The site on this target, a nucleotidyltransferase from Gammaproteobacteria, posed a problem of mixed chemistry. Its helices presented aromatic and aliphatic side chains among many charged ones, so a binder had to cover the nonpolar patches while accommodating nearby arginines, lysines and glutamates.

Target sequence: MLTADAERLSFLLRVVKKEIHHLDYALNQAFKGGLTLEQIVALDQEPDLALKLEAFTSRFSRLQDTLGDKLLPALLQALEEPKAPLLTNLNKAETYGWLESTEDWISLRQLRNQMVHEYIEDAQTFFDAVMTAKQETNTLKQFALNLEHQTEKRLNQKTT

Starting 82-residue minibinder: MLSFEEIKELFFKKYPEKVKELAKLVKEFGKTNPQARFLLADVVFGVEDIVIDYGGFDDKYVDKLMDELIEEVKEKIKELAQ

Folding the sequences together gives this model.
Amino acid sequence: MLTADAERLSFLLRVVKKEIHHLDYALNQAFKGGLTLEQIVALDQEPDLALKLEAFTSRFSRLQDTLGDKLLPALLQALEEPKAPLLTNLNKAETYGWLESTEDWISLRQLRNQMVHEYIEDAQTFFDAVMTAKQETNTLKQFALNLEHQTEKRLNQKTT
Amino acid sequence: MLSFEEIKELFFKKYPEKVKELAKLVKEFGKTNPQARFLLADVVFGVEDIVIDYGGFDDKYVDKLMDELIEEVKEKIKELAQ
């Protein structure tokens, strides 16, 4: 593994760790007292709640993109895998046992679009998407943990 | 590792429509409009996308680049929203 690959992987691990920390904080703040559909319907009169939900949905989406678009490709490059599109990389991660399901990952990415775009169009759809993302936060973090473990193994192997 | 000016150029080349759309919402509905807030967060993550790829590996320097580019983008949005 090239020195630049090791520095890139080490940096991305610190980025992911910070993103998980920020996501956990946003999750706690947004759902601390529960969340109801009635609050979403009246969100124009709830600016602090709107900020908390924006923080959660954005940080959920950021972690997913960092894992799929940055850490996973960098790890595969360090393993000398050919550069490939996201779907191919996710299928490799599933085959290697790092990701439970590529299909589930794709479903989570569609929640991102619903959380960004449905707020104004349909409060029920936005509410359902946010509550699903809340439930799936542990799934996303488990993938991050799996990639961290695999990355740390490679970093330790190269220093010996 | 790219300079700040090169990173700024890459951001505006990759995400011009996000910036333009956000400026339009801010002009029409103001900064506190919820859709503008959700889109601002998306723009900020576009900043992070570019800086994480091109800003090097020093955490303090990367954080500084992100803060500086976010401020430049906010200034551009104010200009376009006038």

All structures and outcomes were computed rather than measured, with each sequence change judged by how a predictive model assessed the interface. Mutations always refer to the binder, and target residues are marked as such.

In the starting model, binder helix 3 lay along the target, with F38 against target Y119 and F126 and with D49 and D53 paired to target K70. The following loop and helix 4 met target F11, R14 and K18.

The first variant was E48→I/F57→Y. E48, in helix 3, had grazed target R62, while the loop residue F57 rested on target E7 and F11 and hydrogen-bonded through backbone to target R14. The calculation was indifferent, and the starting design was kept. Y57 preserved those contacts and added target R8, and I48 remained marginal. Elsewhere, contacts to target E54 and K70 were lost, perhaps offsetting any gain.

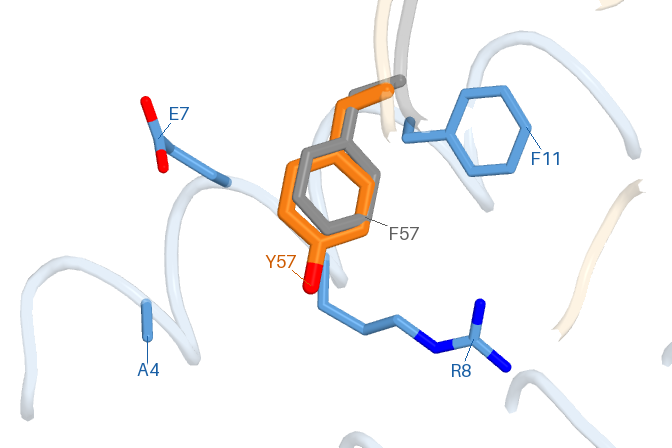
F57→Y beside target E7, R8 and F11, with the old side chain in gray, the new one in orange and target residues in blue. Dashes in these pictures mark polar contacts in a single prediction; the discussion ignores those that don't recur across predictions.

A41→R/F45→N altered the middle of helix 3, where A41 had touched target E54 and F45 had lain against target S58 and R62. The pair was favored by the calculation and became the best design so far. R41 extended across target E54, A55 and S58, despite the like charge of target R59 nearby. N45 hydrogen-bonded to the side chain and backbone of target S58 and still touched target R62. Longer reach and polar pairing may both have helped, but their shares could not be separated.

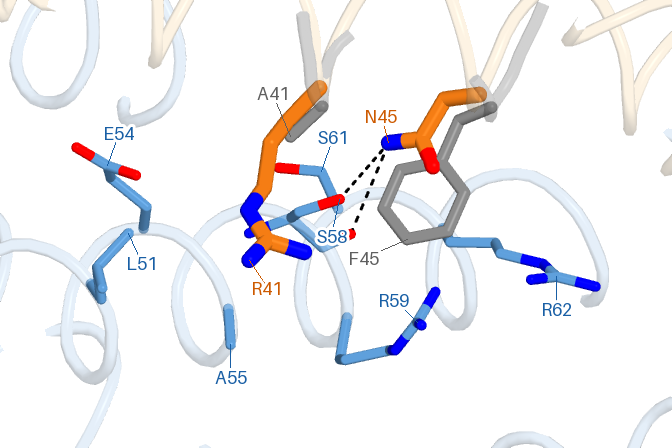
A41→R and F45→N near target E54, A55, S58, R59 and R62.

On this new background, R37→K/R41→N replaced two helix 3 arginines, one salt-bridged to target E54 and the other spanning target E54, A55 and S58. The variant was neither favored nor disfavored and was not kept. K37 touched target E54 without the bridge, and N41 reached only target S58. Relief of repulsion from target R59, along with new hydrogen bonds to target V116 and H117 elsewhere, may have compensated.

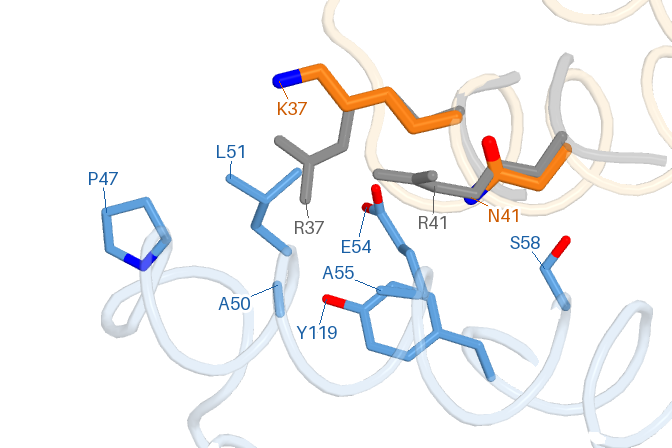
R37→K and R41→N near target L51, E54 and S58.

R37→P/N45→F removed the same salt bridge, together with the side chain that hydrogen-bonded to target S58. The calculation strongly disfavored it. P37 touched target L51, F45 returned to target S58 and R62, and binder P34 lost target Y119. Proline lacks a backbone amide hydrogen and may have disturbed helix 3, although the restored phenylalanine could also have contributed.

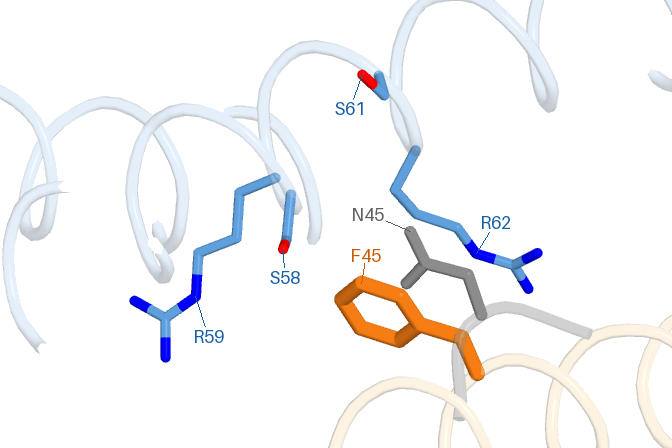
N45→F beside target S58, S61 and R62.

F12→Y/E48→T combined a helix 1 position that had no persistent target contact with a glutamate that by now formed a salt bridge to target R62. This variant was heavily disfavored. Y12 stayed off the interface, and T48 merely touched target R62. Although N45 and D49 gained polar contacts, P34 and F38 both lost target Y119. Helix 3 may have shifted, through either the missing charge or altered packing within the binder.

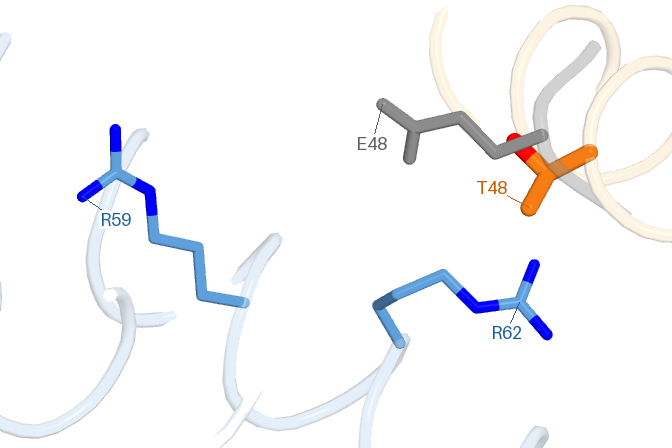
E48→T near target R59 and R62.

Q35→E/F38→K introduced charges early in helix 3. Q35 had brushed target V116 and I120, and F38 had nestled among target E54, V116, Y119 and F126. The calculation came out strongly against the pair. E35 made no lasting contact, and K38 only skimmed target E54 and V116. A flexible, charged lysine was probably a poor substitute for a ring in this largely nonpolar pocket.

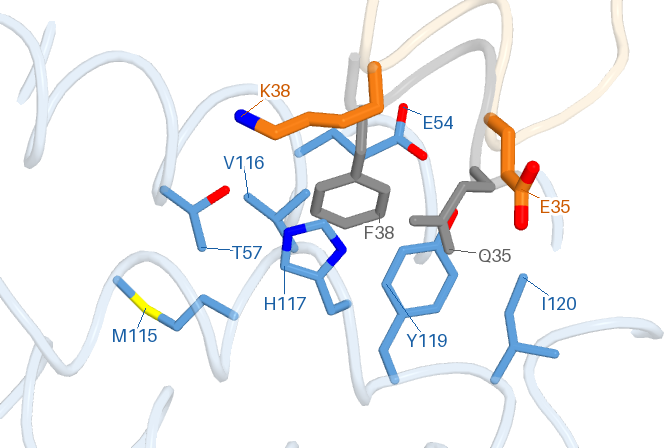
Q35→E and F38→K near target E54, V116, Y119 and I120.

In the loop, G56→K/F57→K replaced a glycine at the edge of target F11 and the ring that covered target E7 and F11. The result was strongly disfavored, and the binder could not be placed reliably. Possible causes included loss of the ring, loss of glycine's backbone freedom and added positive charge near target R8 and R14.

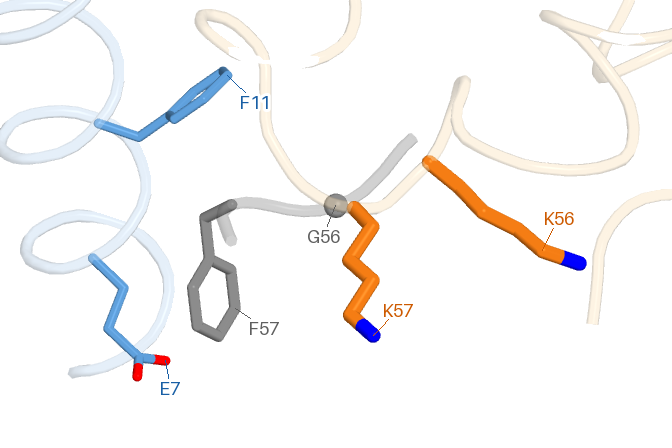
G56→K and F57→K near target E7 and F11, with the variant overlaid on the earlier design's pose.

R37→Y/F57→Q exchanged the arginine paired with target E54 and the phenylalanine resting on target F11. It was disfavored by a wide margin, with no dependable binding geometry. The salt bridge had been dispensable in the lysine variant, so suspicion fell on the missing loop ring or the bulk of Y37.

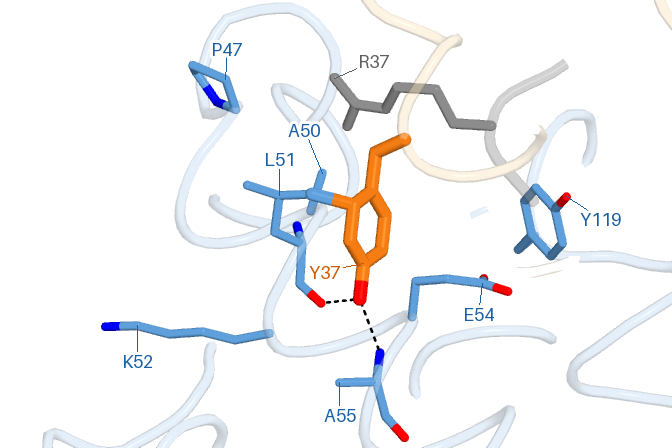
R37→Y near target L51, E54 and Y119.

N45→L/D63→E changed the hydrogen-bonding partner of target S58 and a helix 4 aspartate paired with target K18. The calculation showed no preference, and the best design so far stood. L45 lay against target S61 and R62, and E63 kept the salt bridge. The asparagine's hydrogen bonds thus appeared replaceable by nonpolar contact, at least in this combination.

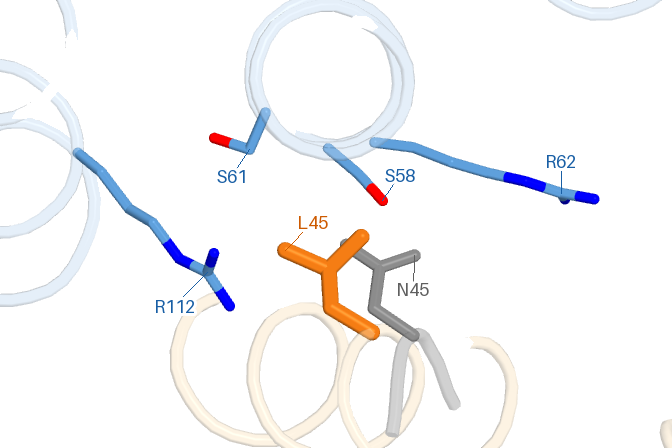
N45→L beside target S58, S61 and R62.

F38→S/F57→W altered both the ring in the pocket by target Y119 and F126 and the ring on target F11. This combination was strongly disfavored by the calculation. S38 retained only target E54, whereas W57 kept the old contacts and added target A4 and R8. The vacated pocket was the likelier cause, which left tryptophan's own merit unresolved.

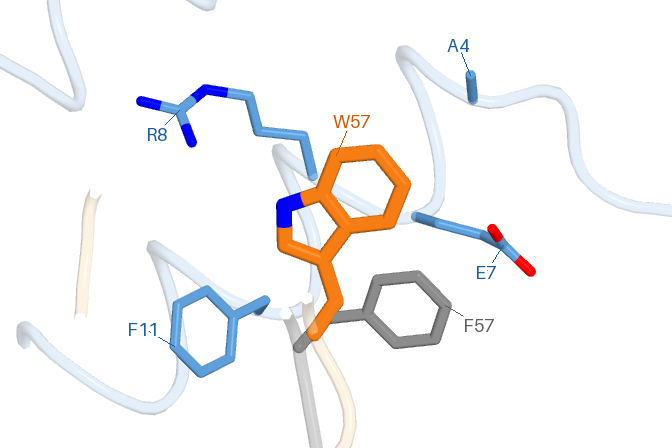
F57→W beside target A4, E7, R8 and F11.

Q35→F/D59→H replaced the glutamine lightly touching target V116 and I120 and the helix 4 aspartate salt-bridged to target R14. The calculation disfavored it sharply. F35 settled against target Y119 and I120, while H59 touched target F11 instead of R14. The added nonpolar contact may have been outweighed by the lost charge pair.

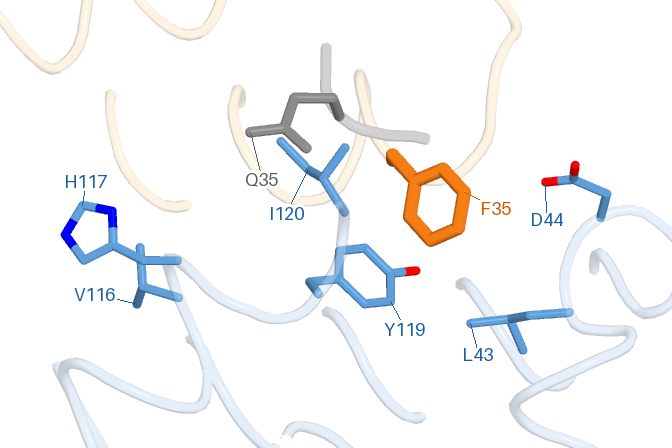
Q35→F near target V116, Y119 and I120.

E48→D/D59→E kept both charges but changed the lengths of the side chains bridging to target R62 and R14, respectively. The variant was strongly disfavored, and its position on the target was uncertain. Salt bridges depend on reach as well as charge, so one methylene group may have mattered, though no contacts were available to test this.

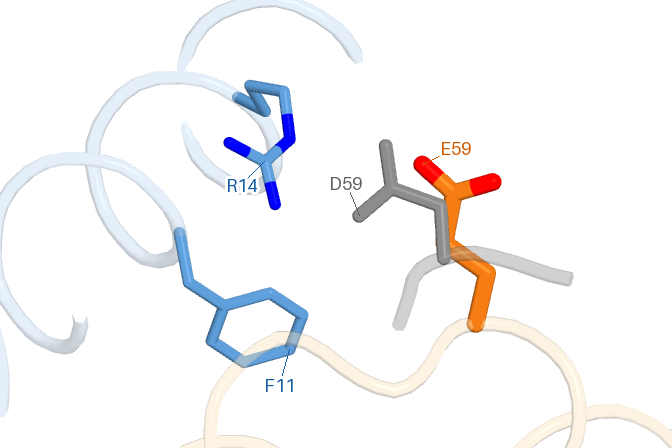
D59→E near target F11 and R14, with the variant superposed on the earlier design's pose.

R37→K/F57→Y revisited the partner of target E54 and the loop ring on target E7 and F11. The calculation was essentially unmoved, and neither mutation was adopted. K37 scarcely reached target E54, but R41 took over the salt bridge, which may explain the tolerance. Y57 again added contact with target R8.

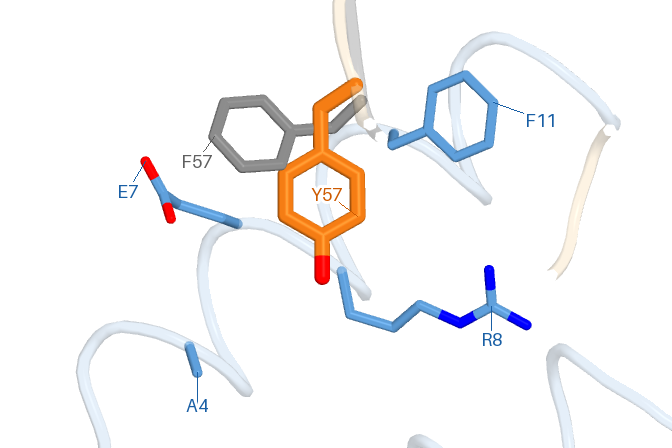
F57→Y against target E7, R8 and F11.

N45→Q/D49→E lengthened two helix 3 side chains, one hydrogen-bonded to target S58 and the other salt-bridged to target K70. The pair was heavily disfavored and yielded no trustworthy complex. The longer groups may have overshot their partners, but which mattered more was unknown.

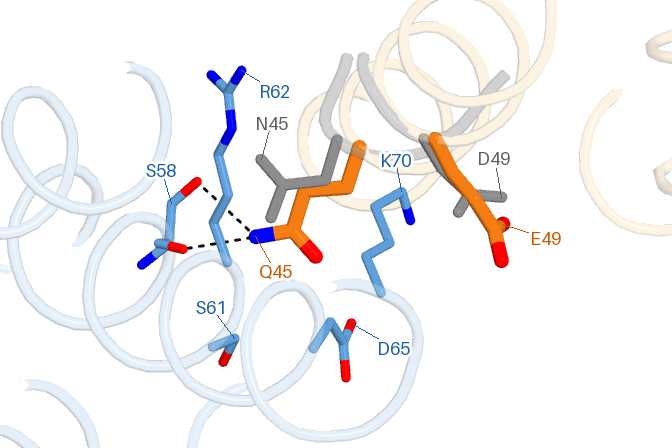
N45→Q and D49→E near target S58, R62, D65 and K70.

D42→F/F57→Y changed a helix 3 aspartate with no steady partner, along with the ring on target E7 and F11. The calculation favored this variant, which became the best design so far. F42 lay against target S58, S61 and V116, and Y57 added target R8. Q35 gained a hydrogen bond to the backbone of target V116, while N45 lost its bond to the target S58 side chain. Both earlier tyrosine variants had been neutral, which pointed toward the surface newly covered by F42, although D42→F was never tested alone.

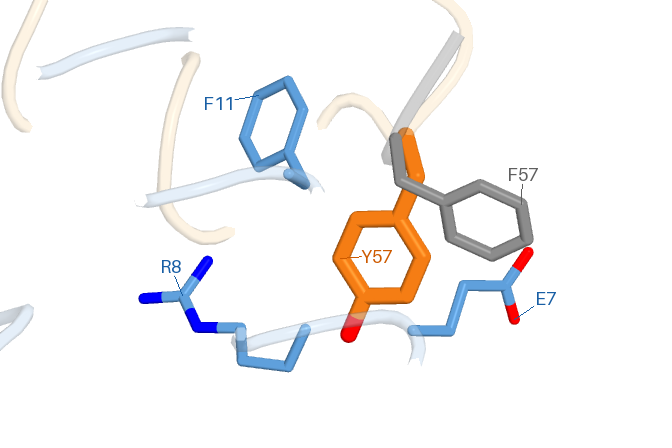
F57→Y next to target E7, R8 and F11.

From that design, F38→S/Y57→T removed two rings. F38 now contacted target E54, T57, M115, V116, Y119 and F126, and Y57 covered target E7, R8 and F11. The change was strongly disfavored. Both small side chains made only glancing contacts, and F42 lost target S58 and V116, suggesting that its fit depended on these anchors.

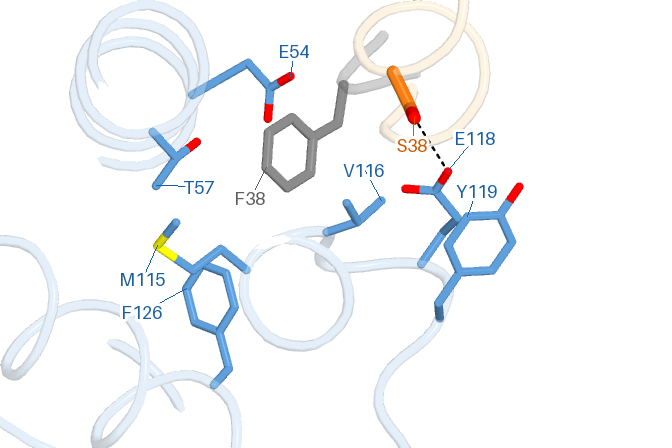
F38→S near target M115, V116, Y119 and F126.

I52→L/G56→E altered the end of helix 3 and the loop. I52 had touched target F11 and K70 and hydrogen-bonded through backbone to target R8, while G56 had skirted target F11. The calculation strongly disfavored the variant and gave no reliable placement. Leucine's different branching may have fitted poorly, or the loop may have needed glycine, since both variants that replaced it fared badly.

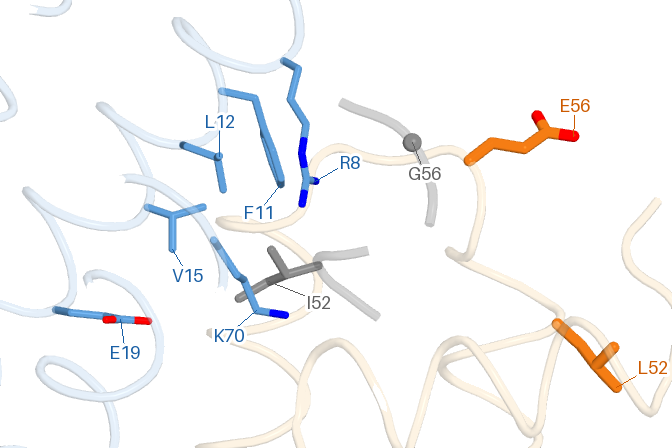
I52→L and G56→E near target R8, F11 and K70, with the variant overlaid on the earlier design's pose.

The best design overall carried A41→R/D42→F/F45→N/F57→Y. It was strongly favored over the start, and its interface was predicted with confidence.

Final sequence: MLSFEEIKELFFKKYPEKVKELAKLVKEFGKTNPQARFLLRFVVNGVEDIVIDYGGYDDKYVDKLMDELIEEVKEKIKELAQ

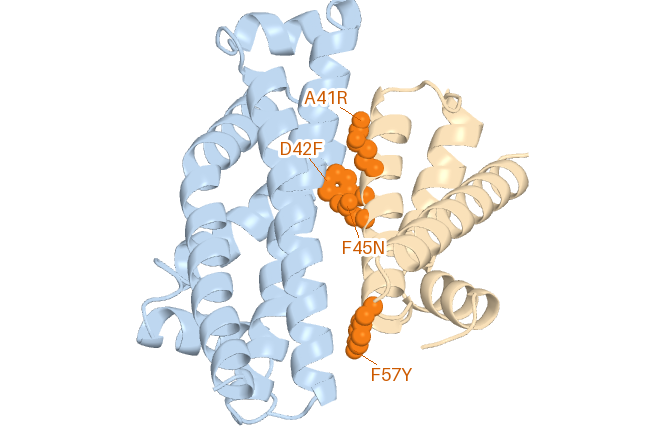
The final complex, with the target in pale blue, the binder in pale orange and side chains that differ from the start as orange spheres.

Taken together, the predictions favored aromatic anchors at two binder positions: phenylalanine at 38, in the pocket by target V116, Y119 and F126, and phenylalanine or tyrosine at 57, over target F11. Between them, the preferred design placed F42 against target S61 and V116, R41 along target E54 to S58, and N45 beside target S58. It retained acids facing the target's basic residues, with E48 at target R62, D49 and D53 at target K70, D59 at target R14 and D63 at target K18. Lysine at 37, asparagine at 41, leucine at 45 and glutamate at 63 were tolerated in the combinations tried.

The predictions argued against small or charged replacements for the anchors at 38 and 57, proline at 37, changes to I52 or G56, and altered acid lengths at 48, 49 or 59. Because every mutation was made as part of a pair, these preferences were less certain for any single position than for the combinations.